Target, sulfurtransferase complex subunit TusB from Vibrionales: MLHIVKTPHQIPSVLAYLADQDAVILVEDSIYAINEGHFSHFLLKNCPASVFFLSNDALARGLTLTTNRYFQGVDFTGFVELTATHEQSMTWE

Starting antibody Fv, numbered sequentially along each chain: VH: EVQLVQSGAEVKKPGSSVKVSCKASGYTFTSPYMHWVRQAPGQGLEWIGEIITKNGGANYNQKFKDRATLTVDKSTSTAYMELSSLRSEDTAVYYCARIPFIKGPLGGLAIWGQGTLVTVSS VL: DIQMTQSPSSVSASVGDRVTITCKASQGIYNLLAWYQQKPGKSPKLLIYAANNLASGVPSRFSDSGSGTDFTLTISSLQPEDFATYFCQQIYSDHFTFGGGTKVEIK

Predicted starting complex, target first:
Amino acid sequence: MLHIVKTPHQIPSVLAYLADQDAVILVEDSIYAINEGHFSHFLLKNCPASVFFLSNDALARGLTLTTNRYFQGVDFTGFVELTATHEQSMTWE
Amino acid sequence: EVQLVQSGAEVKKPGSSVKVSCKASGYTFTSPYMHWVRQAPGQGLEWIGEIITKNGGANYNQKFKDRATLTVDKSTSTAYMELSSLRSEDTAVYYCARIPFIKGPLGGLAIWGQGTLVTVSS
Amino acid sequence: DIQMTQSPSSVSASVGDRVTITCKASQGIYNLLAWYQQKPGKSPKLLIYAANNLASGVPSRFSDSGSGTDFTLTISSLQPEDFATYFCQQIYSDHFTFGGGTKVEIK
Repeated sequence: MLHIVKTPHQIPSVLAYLADQDAVILVEDSIYAINEGHFSHFLLKNCPASVFFLSNDALARGLTLTTNRYFQGVDFTGFVELTATHEQSMTWE
Repeated sequence: EVQLVQSGAEVKKPGSSVKVSCKASGYTFTSPYMHWVRQAPGQGLEWIGEIITKNGGANYNQKFKDRATLTVDKSTSTAYMELSSLRSEDTAVYYCARIPFIKGPLGGLAIWGQGTLVTVSS
Repeated sequence: DIQMTQSPSSVSASVGDRVTITCKASQGIYNLLAWYQQKPGKSPKLLIYAANNLASGVPSRFSDSGSGTDFTLTISSLQPEDFATYFCQQIYSDHFTFGGGTKVEIK
């Protein structure tokens, strides 16, 4: 399952639902969790699922686009590919 | 349940290297990182670094960056910590540790190896 | 790096006593702190993480308080098995750091 997370306060609930083959993509305001100082950063870093972020939303918020070892940036094409490779998706707002 | 079993105690001379192994057994849904921590006799805990067990990407405490090397052998579920240019102050117990993922908030290092004593003496 | 300053370095106490241990971070870390217990010759054991989340099998006499920079571990009624060294650790930064430890000794 692909978890599409729009708001950072939903991150703990998303992690409670994770299964082994799930993925998480951060979009909109949840994108701030890629920053080391964010409350949910530690939670996402240490979850076993692959965690992605939408690069367009990071740019829109003035965040520096860096490849880091914990999270993978994707563009809109990559986001579409994630939705296509997972049988179901769930949006968290 | 994940169990971490480390290699045995070692005695080394100054200037040499040591490579400590940490074999994981049992499967659980866990954090993707193996952490390495050391403790000098009578002293506190010092984080050396972490390694992603799936791909071998490592992050180091800057104090150890030039001397420590973390590696994984995925085929044997074994992580390694190598420390080079050993000094007497490197005498410590070396631990591997992991953070379990048990639905809900993740916490600290709940799964530890038994420790490996490394003694550096001339 | 975030420095963790732990006090006291040791405390002498009797069974049944209330024991408090403090930990101070060099910067704000929200509630992203963990506490460990270590007995001689043993690996550290996780007690508490991220504001009163007790690790599996940890008795309810253990609690923590604080946020930001100042944190306290409390043992409400000390038991014989609680004589050990206690460490705090910040889990805020990707580079983990530990307090210097507090040894709880029998009086």

All structures and effects described here were predicted, and none was measured.

## Candidate 1

With heavy F101R, heavy G104Y and light D94N, the modelled complex seemed more loosely bound than that of the starting design, which remained the parent sequence. Heavy F101 had rested against target L15, L18, C47 and P48, and light D94 had formed a salt bridge with target K45. The candidate could not be placed reliably, but adding charge to a nonpolar patch and removing it opposite a lysine were plausible costs.

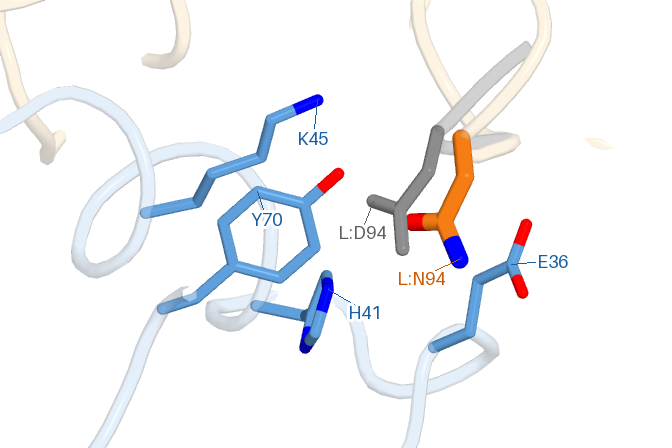
Light D94N overlaid on the parent pose, with the old side chain gray, the new one orange, and target E36, H41, K45 and Y70 blue. These views use one predicted model apiece and draw its polar contacts as dashes; some don't hold up in repeat predictions, and the text doesn't count them.

## Candidate 2

The form carrying heavy I51T, K54G and G107E was predicted to perform worse against the target than the parent sequence. Heavy I51 and K54 had made no lasting contact, and heavy G107 had only grazed target F42. With the new pose uncertain, these contacts did not explain the decline.

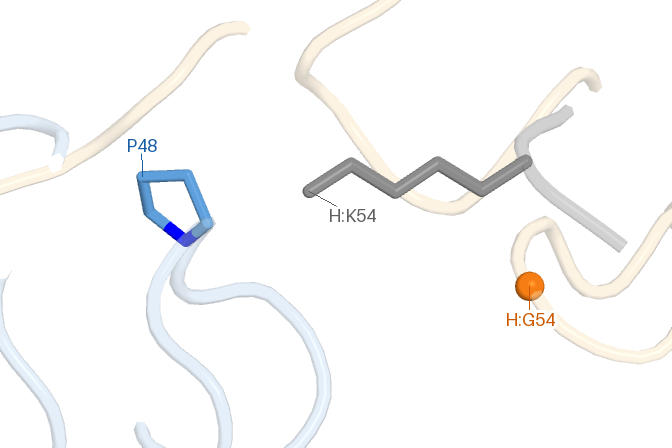
Heavy K54G overlaid on the parent pose near target P48.

## Candidate 3

Modelling of heavy S31N with light L32D and Y92L indicated impaired binding. Heavy S31 had hydrogen-bonded to target N46, light Y92 had lain against target G37, and light L32 had brushed target F39. No dependable pose emerged, although aspartate may have been a poor neighbour for that phenylalanine.

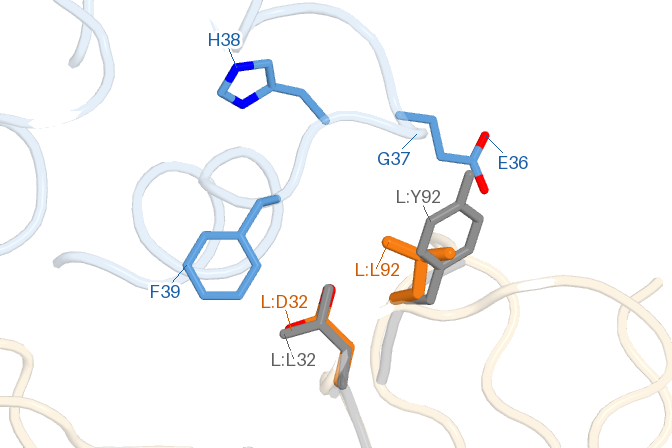
Light Y92L and L32D on the parent pose, beside target E36, G37, H38 and F39.

## Candidate 4

Together, heavy E50M and light I91T and F96Y compromised predicted affinity. Methionine could not reproduce the salt bridge from heavy E50 to target K45, and both light swaps added hydroxyls where nonpolar side chains had met target F42. Either change might have mattered, but the new geometry was unresolved.

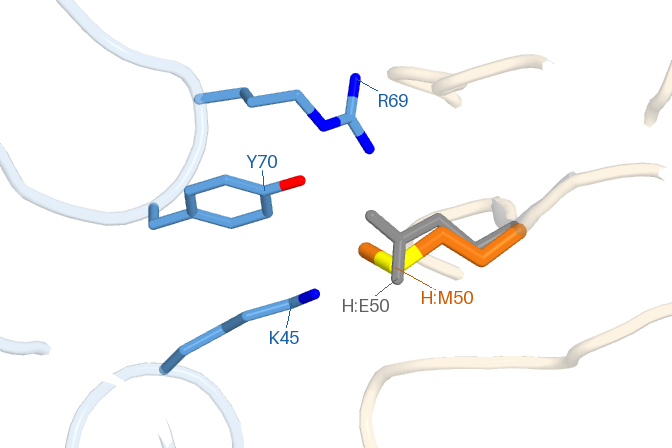
Heavy E50M on the parent pose, with target K45, R69 and Y70.

## Candidate 5

The variant with heavy S31D and light L32V and S93T was computed to bind worse. Heavy S31 and light S93 had hydrogen-bonded to target N46 and E36, respectively. Larger side chains may have disturbed those bonds, though there was no trustworthy pose to confirm it.

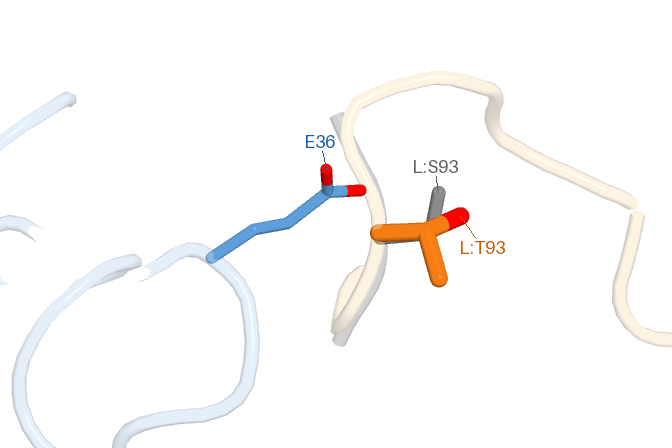
Light S93T on the parent pose, next to target E36.

## Candidate 6

Heavy K54M, I99F and P105V were predicted to leave the antibody less able to bind. Heavy I99 had packed against target F42, while heavy P105 had skimmed target L43. A phenyl ring may have crowded target F42, but the candidate's placement was uncertain.

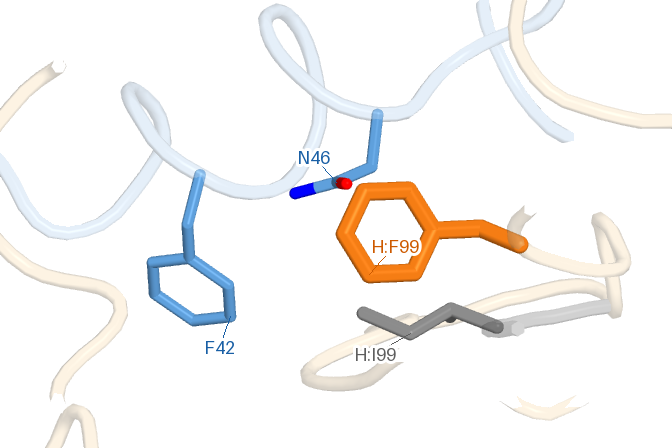
Heavy I99F with target F42 and N46.

## Candidate 7

With heavy G104V, heavy L106Q and light Y92N, the computed complex appeared less tightly bound. Heavy L106 had leaned on target L43 and N46, and light Y92 on target G37. Their polar replacements perhaps gave up useful packing, though the new contacts could not be established.

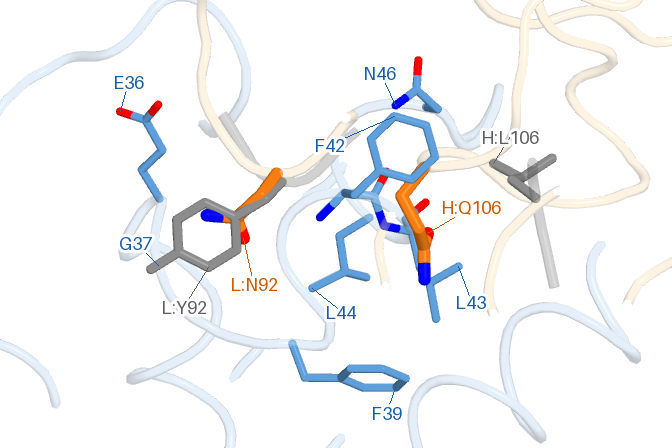
Heavy L106Q and light Y92N on the parent pose, with target residues including G37, L43 and N46.

## Candidate 8

The heavy A58T and K103R form fell short of the parent sequence in predicted binding. Heavy A58 had hydrogen-bonded to target R69 through its own backbone, which threonine could also do, and heavy K103 had touched target A16. No clear pose was obtained, and the old contacts offered no evident cause.

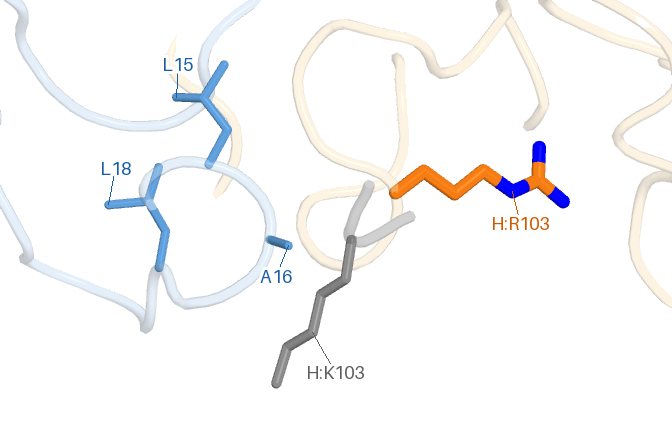
Heavy K103R with target L15, A16 and L18.

## Candidate 9

For heavy E50W and K54V, the prediction was impaired binding. The pose was doubtful, but tryptophan replaced the carboxylate that had engaged target K45 and Y70 with a bulky ring. Taken with candidate 4, this suggested a preference for glutamate at heavy 50, although neither swap there was tested alone.

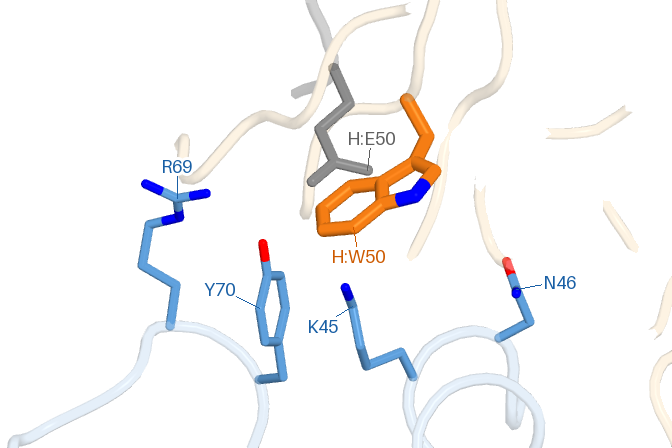
Heavy E50W with target K45, N46, R69 and Y70.

## Candidate 10

Heavy S31I with light Y92D lowered computed affinity. Isoleucine lacked a hydroxyl to offer target N46, and aspartate introduced negative charge near target E36. Both explanations remained tentative without a reliable pose, and the starting design was still the parent sequence.

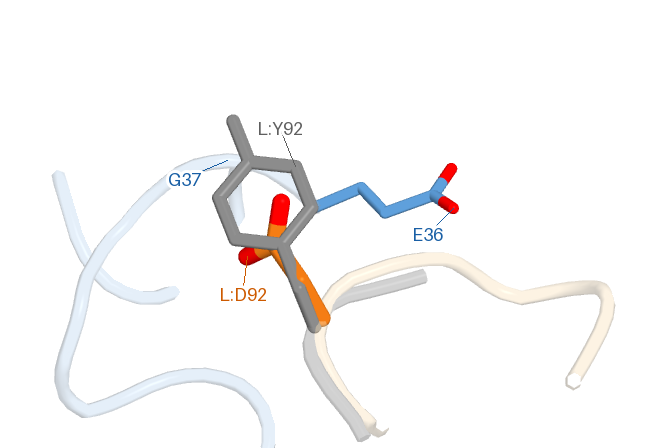
Light Y92D on the parent pose, beside target E36 and G37.

## Candidate 11

The heavy Y33L, K54R and A58T variant was predicted to bind far better and became the parent sequence. Heavy R54 hydrogen-bonded to the backbone of target P48, whereas lysine had found no stable partner. Heavy L33 lost the tyrosine's hydrogen bond to the target K45 backbone but still packed against target K45 and Y70. Heavy T58 preserved the backbone bond to target R69.

Elsewhere, heavy I52 gained contact with target Y70, and heavy P105 took over target L43 and N46 from heavy L106. Arginine's reach and multiple hydrogen-bond donors plausibly suited the target backbone, and the smaller leucine may have allowed repacking, but no single swap could be credited.

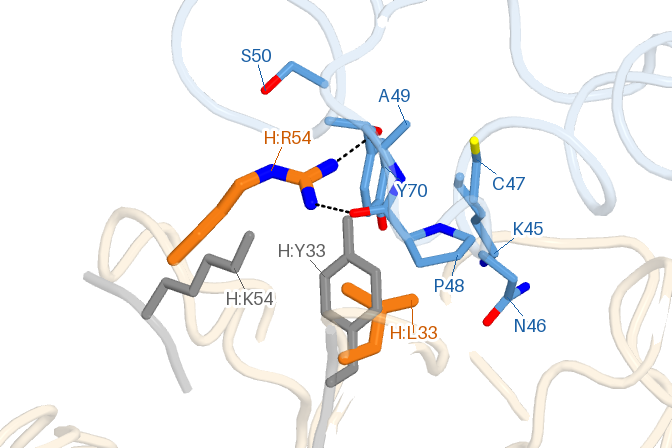
Heavy Y33L and K54R with target K45 through S50 and Y70.

## Candidate 12

Heavy R54G and I99P left the antibody, as modelled, far less able to bind than the new parent sequence, and were discarded. Glycine removed the side chain that had reached target P48. Proline replaced a packing partner of target F42 and may also have distorted the heavy CDR3 loop. The complex had no well-defined arrangement, and the two effects could not be separated.

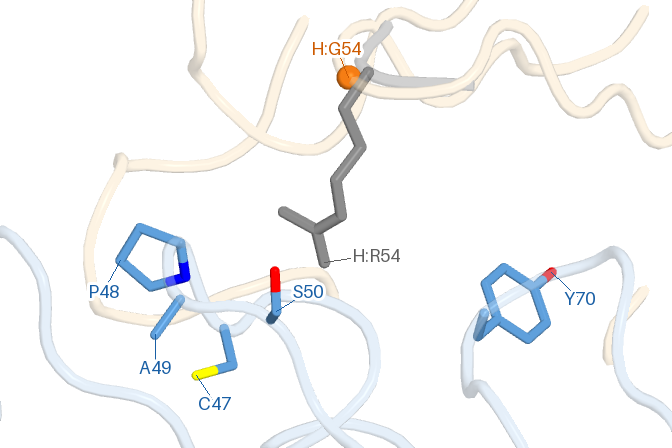
Heavy R54G on the parent pose, with target C47 through S50 and Y70.

## Candidate 13

With heavy K103R, heavy L106W and light F96L, the predicted complex seemed looser, so the parent sequence was retained. Heavy R103 and W106 only grazed target L15, and light L96 lost the phenylalanine's contact with target F42. Heavy F101 also lost its packing with target L18, as did heavy P105 with target L43 and N46. The added bulk may have unseated heavy CDR3.

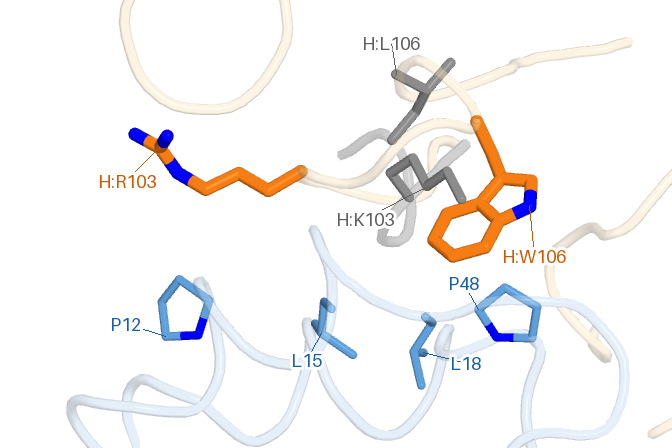
Heavy L106W and K103R, with the parent laid onto the new pose, near target P12, L15, L18 and P48.

## Candidate 14

The form combining heavy F101H with light D94N and F96V was computed to perform far worse than the parent sequence and was dropped. Heavy H101 kept contact with target P48 but lost L15 and L18, and light V96 no longer engaged target F42. Light N94 removed a like-charge pairing with target E36 and hydrogen-bonded to target E36, H41 and K45, but forfeited the salt bridge. Heavy F29 and N59 also lost packing. The new hydrogen bonds apparently could not offset these losses.

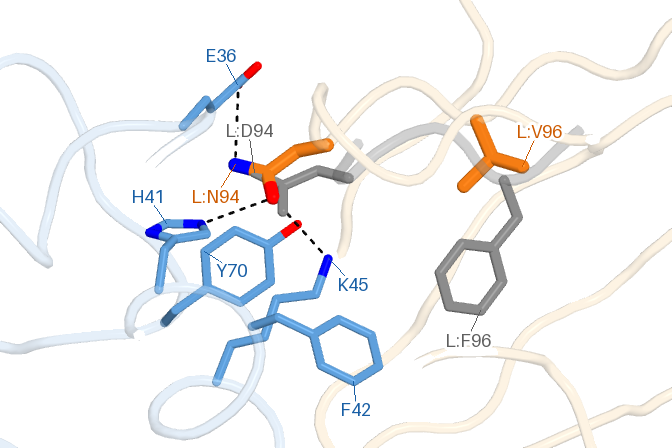
Light D94N and F96V with target E36, H41, F42, K45 and Y70.

## Candidate 15

Modelling of heavy G107N with light H95T indicated improved binding, and both swaps were kept. Heavy N107 packed against target F42, which glycine had scarcely reached, and heavy K103 regained its packing with target A16. Light 95 had no persistent target contact before or after. Filling space beside the aromatic ring was the likelier explanation, although an indirect effect of light H95T could not be excluded.

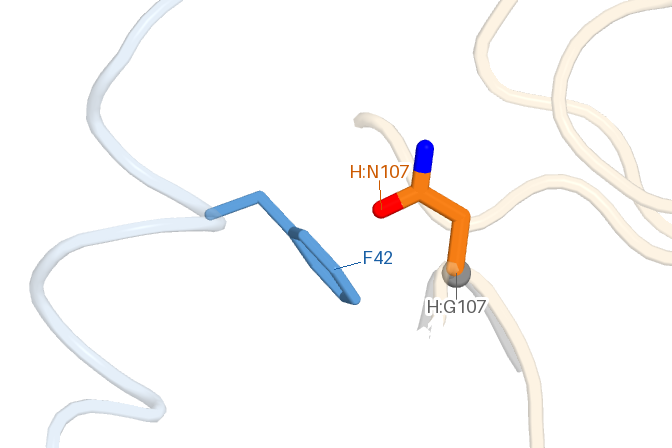
Heavy G107N beside target F42.

## Final design and target preferences

Candidate 15 was the best overall, with a confidently modelled interface and far better predicted binding than the start. It carried heavy Y33L, K54R, A58T and G107N, and light H95T.

Final sequence: VH: EVQLVQSGAEVKKPGSSVKVSCKASGYTFTSPLMHWVRQAPGQGLEWIGEIITRNGGTNYNQKFKDRATLTVDKSTSTAYMELSSLRSEDTAVYYCARIPFIKGPLNGLAIWGQGTLVTVSS VL: DIQMTQSPSSVSASVGDRVTITCKASQGIYNLLAWYQQKPGKSPKLLIYAANNLASGVPSRFSDSGSGTDFTLTISSLQPEDFATYFCQQIYSDTFTFGGGTKVEIK

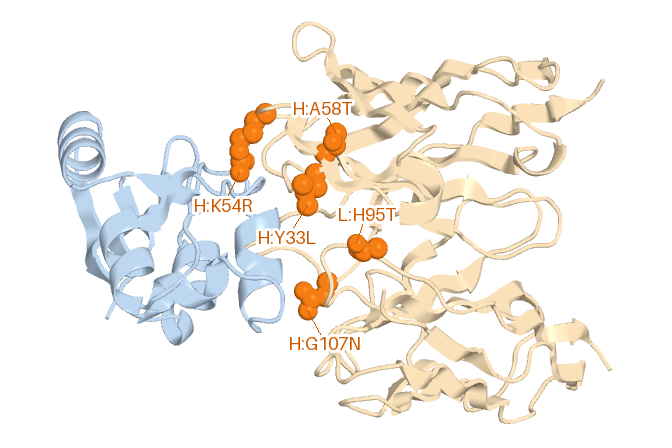
The final complex, with the target pale blue, the antibody pale orange, and side chains differing from the start as orange spheres.

Because swaps always came in groups, preferences at single positions were inferred. The predictions favored large aromatic side chains at heavy F29 and F101, covering the surface around target L18 and P48. They also favored surrounding target F42 with moderately sized side chains, namely heavy I99, P105 and N107 and light I91, and placing the aliphatic heavy L33 and I52 against target Y70.

Among polar contacts, the favored design had a long donor at heavy R54 for the target C47 and P48 backbone, and small hydroxyls at heavy S31 and light S93 for target N46 and E36. Carboxylates served at heavy E50, facing target Y70, and at light D94, facing target H41 and K45. Heavy 58 held target R69 through its backbone as either alanine or threonine.

The predictions disfavored combinations that removed those carboxylates or serines, made heavy 101 polar, replaced the aromatic light Y92 or F96, or put a ring at heavy 99.